# Mutating a nanobody against a molybdopterin synthase sulfur carrier

A surface that mixes hydrophobic side chains with charges of both signs poses an awkward problem: covering the greasy parts can also strip water from the charged ones. A nanobody faced such a site on the molybdopterin synthase sulfur carrier subunit from Bacillales. All structures here were generated by a model, and their effects on binding were predicted rather than measured.

Target: MITVHYFARLRELTGKGEESLDRAPLTVEELLDWAEATYPGFGKETIHVAVNEEYARKEDVIQAGDVCAFIPPVSGG

Starting nanobody: QVQLVESGGGLVQAGGSLRLSCTASGRFSSDDEMAWFRQAPGKEREFLATVEWSTGSAYYMDSVKGRFTISRDKGKNTVYLQMDSLKPEDTAVYYCTAVQFYGGLRIYWGQGTQVTVSS

Predicted starting complex, target first:
Amino acid sequence: MITVHYFARLRELTGKGEESLDRAPLTVEELLDWAEATYPGFGKETIHVAVNEEYARKEDVIQAGDVCAFIPPVSGG
Amino acid sequence: QVQLVESGGGLVQAGGSLRLSCTASGRFSSDDEMAWFRQAPGKEREFLATVEWSTGSAYYMDSVKGRFTISRDKGKNTVYLQMDSLKPEDTAVYYCTAVQFYGGLRIYWGQGTQVTVSS
Repeated sequence: MITVHYFARLRELTGKGEESLDRAPLTVEELLDWAEATYPGFGKETIHVAVNEEYARKEDVIQAGDVCAFIPPVSGG
Repeated sequence: QVQLVESGGGLVQAGGSLRLSCTASGRFSSDDEMAWFRQAPGKEREFLATVEWSTGSAYYMDSVKGRFTISRDKGKNTVYLQMDSLKPEDTAVYYCTAVQFYGGLRIYWGQGTQVTVSS
């Protein structure tokens, strides 16, 4: 099981703040593909992924117990 | 580095109102987002509402839309949840959360405040 957090427009799109997935192990790219297939309009090309509060690369592997987040573009810091 | 403290919970009769507050000890930036979740005994944690810190733009889950209002006061570094038309099903521990996106992702959770709605 992994935990996935949604923020900003993704909370509205998914109707969720977070969810659990029983899909580990998987790559960040596979997680993005799952989200795109699950939620129409997800727009994976603009989404960054964090794993355990660190931004991750698409080839990084997500393990069971990891906490992931999808981070859409935000207006500035 | 941010600490969140919820307050305003308590016992209230069905149909009543309650206002929760969540005060942050750190600073937020324009992209930061605050939210309320709740967890009833034996149930998974439920997302309720979110507000963007800079704009005050809010989104609500259908279960609370029209009854709950999320807002923030930037001067007091505080987010609120106004809860109206309360039902026994709203009984839960309510958690404030914050996320900071700049300089890396940081997710903060408060300790929770108990809300009990009696029939």

Numbering runs sequentially along each chain, without an antibody scheme. Residues belong to the nanobody unless marked as the target's. Each step was compared with the working design, the best one up to that point.

## Step 1: S57A and V99D

S57 in CDR2 had no consistent contact, while V99 in CDR3 lay against target F7. The pair brought a large predicted gain and became the working design. The nanobody shifted, A57 grazed target S75, and D99 kept the F7 contact while forming a salt bridge with target R11. That charge pairing is the likelier explanation, though neither mutation was tested alone.

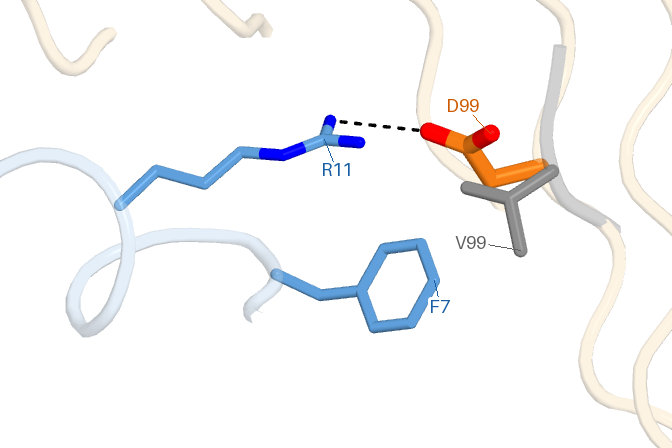
V99D beside target F7 and R11, with the old side chain gray, the new one orange and target residues blue. Here and below, any dashes link polar atoms that lie close in one sampled model; a bond that most other predictions lack is treated as absent in the text.

## Step 2: S30A and D31A

In CDR1, S30 brushed target V74 and D31 rested against it. Replacing both was predicted to be strongly deleterious. Neither alanine held a contact, and E33 lost its packing against target F7 and A8, suggesting that the original residues helped position the loop.

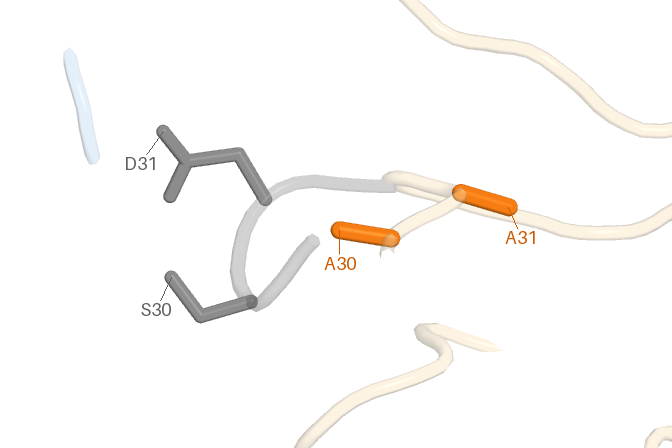
S30A and D31A, with the old binder overlaid on the new pose and no target residue near enough to draw.

## Step 3: T50S and G104R

T50 in CDR2 hydrogen-bonded to target R11, and G104 in CDR3 only skimmed target E53 and Y55. The variant scored above the working design, so both mutations were kept. S50 gave up the hydrogen bond, but R104 formed salt bridges with target E53 and E54. A positive charge at this acidic loop plausibly outweighed the lost bond.

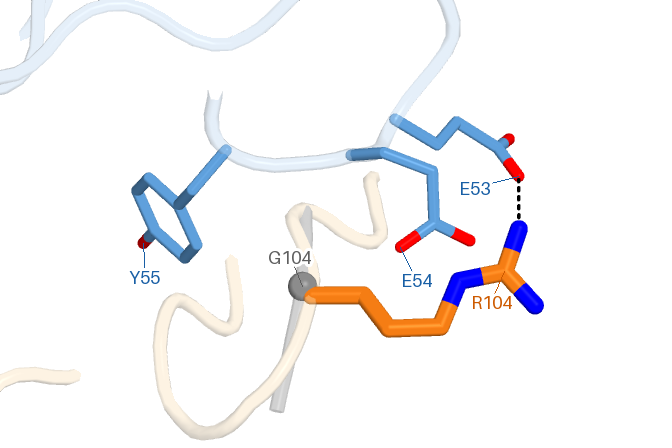
G104R with target E53, E54 and Y55.

## Step 4: Y59R

Y59 in CDR2 lay across target A8, R9 and E12. Arginine here was expected to reduce affinity and was dropped. It touched the same residues and even added a salt bridge to E12, but Y60 lost its backbone hydrogen bond to that glutamate, and E52 loosened from target S75. The tyrosine ring may have seated CDR2 better.

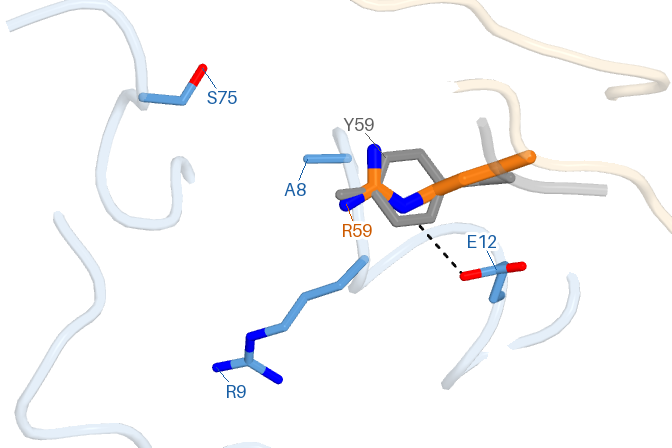
Y59R with target A8, R9, E12 and S75.

## Step 5: E52Q and D99P

E52 in CDR2 touched target V74 and hydrogen-bonded to both backbone and side chain of target S75. D99 contacted target F7 and R11. Changing both gave a large predicted loss. Q52 merely grazed target A8, and P99 kept only F7, so either missing polar anchor could have been responsible.

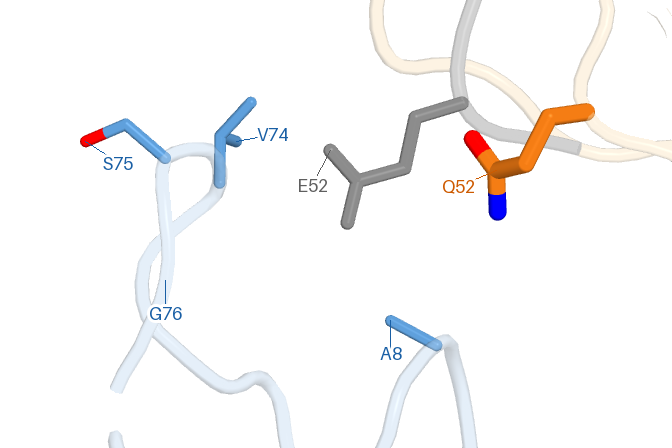
E52Q with target A8, V74, S75 and G76.

## Step 6: D99I and F101I

D99 paired with target R11, while F101 in CDR3 covered target F7 and I71. The two isoleucines scored far below the working design. I99 touched F7 without the salt bridge. I101 retained I71 and a backbone hydrogen bond to target Y55 but lost F7. Charge pairing and aromatic packing may both have mattered.

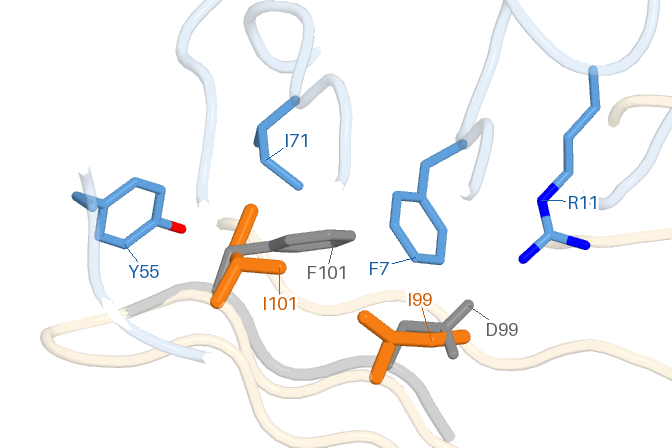
D99I and F101I with target F7, R11, Y55 and I71.

## Step 7: Y59Q and D99N

Y59 spanned target A8, R9 and E12, and D99 bridged to target R11. This combination was computed to be highly unfavorable. Q59 lost R9, while N99 kept its contact with target F7 but had no charge to offer R11. Asparagine resembles aspartate in shape, which hints that the charge counted, although Q59 confounded the comparison.

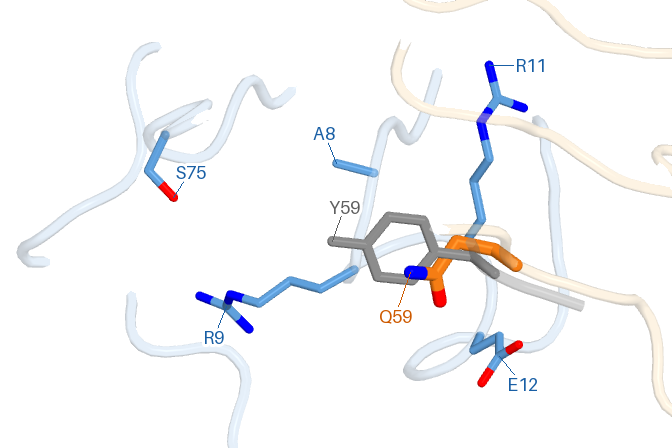
Y59Q with target A8, R9, R11, E12 and S75.

## Step 8: S50E and L105M

S50 lay at the fringe of target R11, and L105 in CDR3 nestled against target F7, A50, E53 and I71. The pair was expected to reduce affinity sharply. E50 gained a salt bridge to R11 and M105 reached target A69, but E33 and E52 lost hydrogen bonds to the target backbone. Perhaps a third carboxylate crowded R11, which E33 and D99 already engaged.

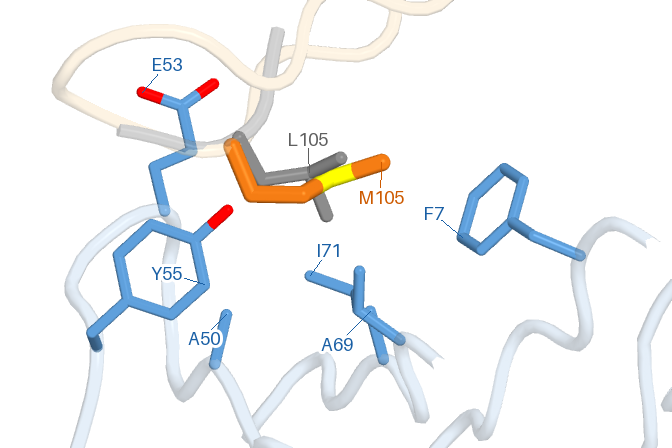
L105M with target F7, A50, E53, Y55, A69 and I71.

## Step 9: L105V

Besides its side-chain contacts with target F7, A50, E53 and I71, L105 shared a backbone-to-backbone hydrogen bond with E53. Valine was predicted to be beneficial and joined the working design. It kept that bond, stayed against A50 and I71, and traded F7 for target Y55, while R106 settled against E53. A short, β-branched side chain may have suited this strand-like pairing.

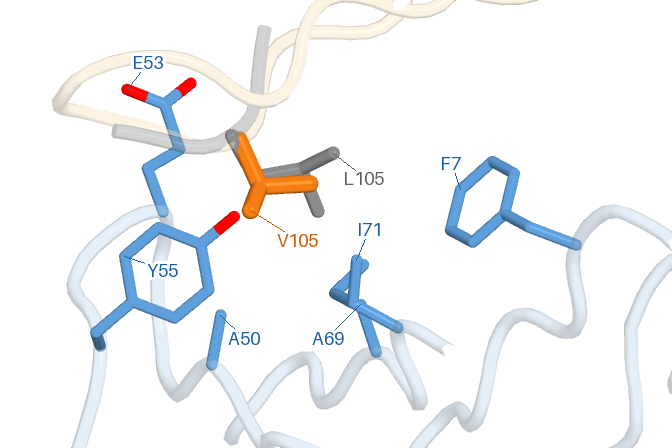
L105V with target F7, A50, E53, Y55, A69 and I71.

## Step 10: E33Y

E33 in CDR1 hydrogen-bonded to the backbone of target A8 and formed a salt bridge with target R11. A large predicted loss followed its replacement. Y33 still touched A8 but made neither polar interaction, the nanobody moved, and E52 let go of target S75. The carboxylate probably helped fix the docking orientation.

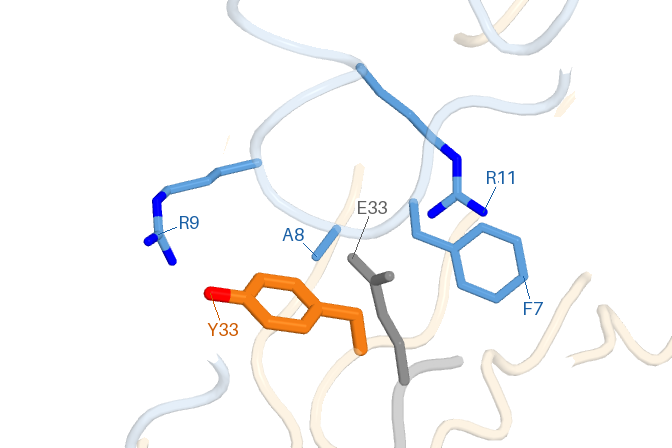
E33Y with target F7, A8, R9 and R11.

## Step 11: D99I and R104P

D99 was paired with target R11, and R104 with target E53 and E54. The double mutant was predicted to be severely deleterious. I99 retained only target F7, and P104 scarcely reached E53. Losing salt bridges at two separate sites was the likely cost, and proline may also have strained CDR3.

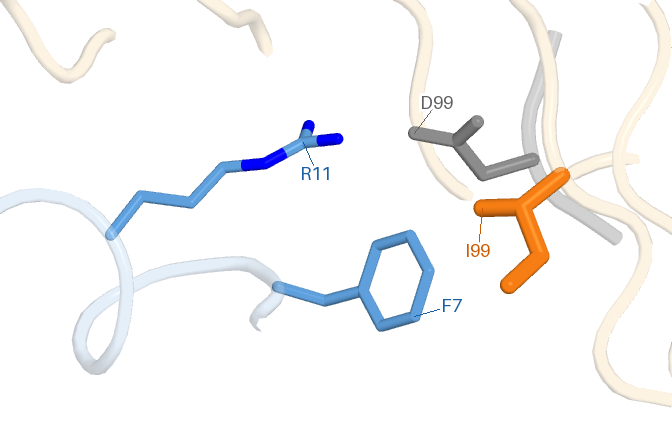
D99I with target F7 and R11.

## Step 12: E52Q and Y59Q

E52 gripped target V74 and S75, while Y59 covered target A8, R9 and E12. With two glutamines, the variant scored well below the working design. Q52 lost both hydrogen bonds to S75, and Q59 lost R9. An amide is a weaker acceptor than a carboxylate, which could explain the vanished bonds.

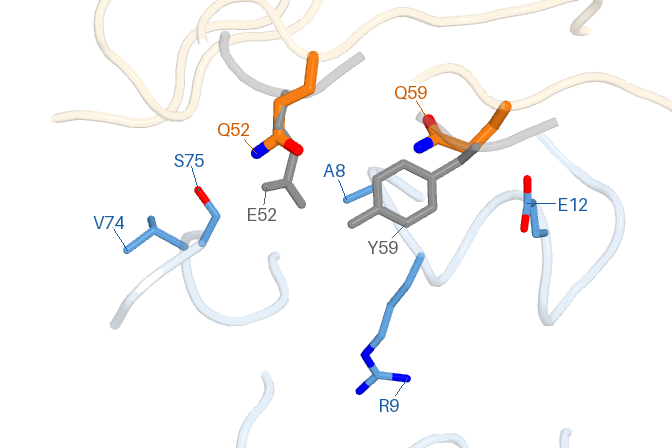
E52Q and Y59Q with target A8, R9, E12, V74 and S75.

## Step 13: E33H and E52H

E33 held target A8 and R11, and E52 held target V74 and S75. Substituting histidines was computed to be very unfavorable. The complex could not be modelled reliably, so no new contacts could be read. Removing two acidic anchors together was a plausible cause.

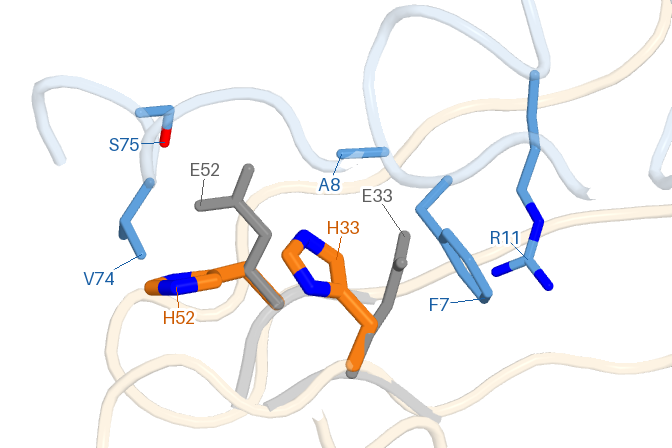
E33H and E52H, overlaid on the earlier design's pose, with target F7, A8, R11, V74 and S75.

## Step 14: S30T and D99F

S30 lightly touched target V74, and D99 contacted target F7 and R11. The result was a large predicted loss. T30 behaved much like serine, while F99 leaned on both F7 and R11 without a salt bridge. Aromatic packing apparently could not replace the charge, though a contribution from T30 was not excluded.

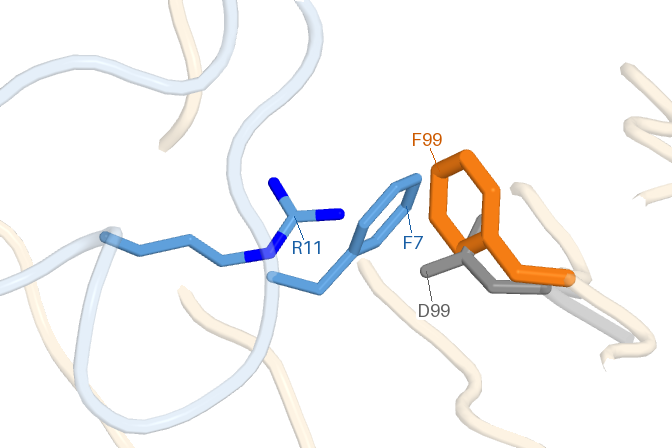
D99F with target F7 and R11.

## Step 15: E52D and G103L

E52 hydrogen-bonded to target S75, and G103 in CDR3 skimmed target Y55. Together the mutations were expected to reduce affinity greatly. No trustworthy binding mode emerged, so contacts could not explain the result. Aspartate may have been too short, or the loop may have needed glycine's flexibility.

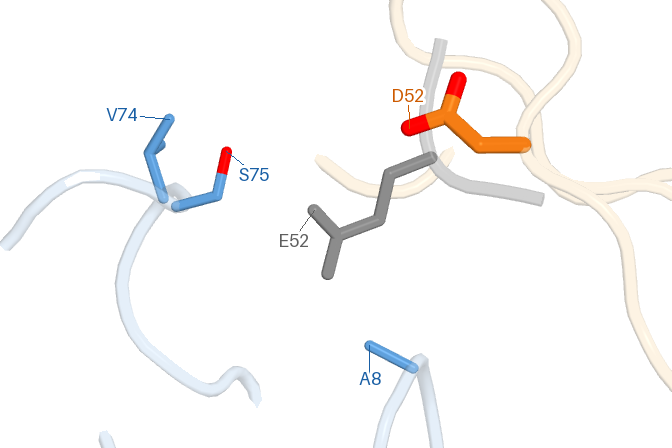
E52D with target A8, V74 and S75.

## Step 16: Y59L

The Y59 ring lay over target A8, R9 and E12. Leucine scored below the working design. It lost E12, the Y60 backbone bond to that residue disappeared, and framework R45 lost its salt bridge to target E18. As with arginine and glutamine, the missing flat ring may have been the problem.

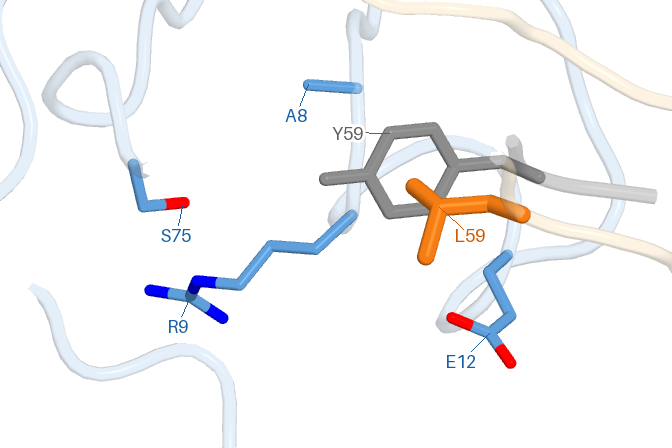
Y59L with target A8, R9, E12 and S75.

## Step 17: E33R

E33 linked the backbone of target A8 with the charge of target R11. Arginine was predicted to be strongly deleterious. R33 still touched A8 but lost both polar interactions and brought a like charge near R11. Since neutral tyrosine also fared badly, the missing carboxylate was probably the common cause.

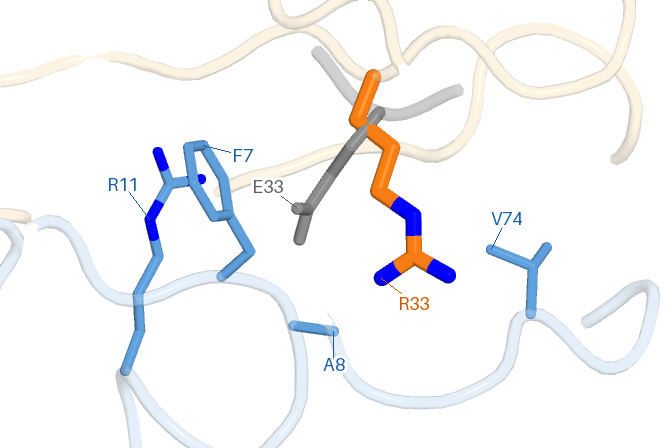
E33R with target F7, A8, R11 and V74.

## What this target wants from a binder

The best design overall came from step 9 and carried T50S, S57A, V99D, G104R and L105V. It scored far above the starting nanobody, with a confidently modelled interface.

Final nanobody: QVQLVESGGGLVQAGGSLRLSCTASGRFSSDDEMAWFRQAPGKEREFLASVEWSTGAAYYMDSVKGRFTISRDKGKNTVYLQMDSLKPEDTAVYYCTADQFYGRVRIYWGQGTQVTVSS

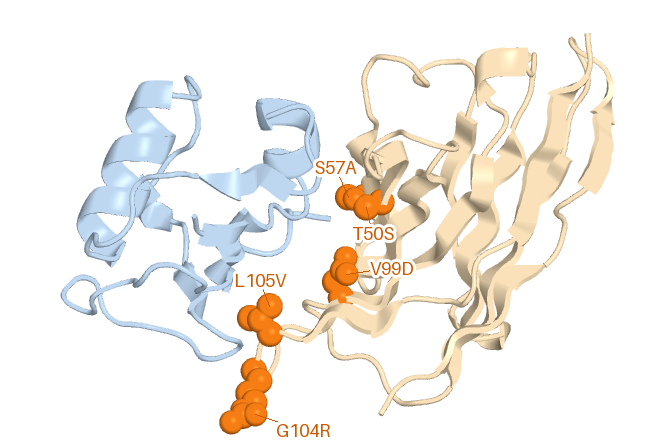
The final complex, with the target pale blue, the binder pale orange and side chains that differ from the start as orange spheres.

The predictions favor carboxylates at 33 and 99 facing target R11, glutamate at 52 for target S75, and arginine at 104 for target E53 and E54. Among these, only position 33 was tested alone. They also favor tyrosine at 59 across target A8, R9 and E12, and compact valine at 105 against target A50, Y55 and I71. Less directly, they support keeping F101 over target F7 and I71, and D31 beside target V74.

They argue against neutralizing or reversing the acidic anchors, or exchanging them for hydrophobic bulk. Nor do they favor adding salt bridges indiscriminately: variants with new ones at 50 and 59 lost hydrogen bonds elsewhere and were expected to bind less well.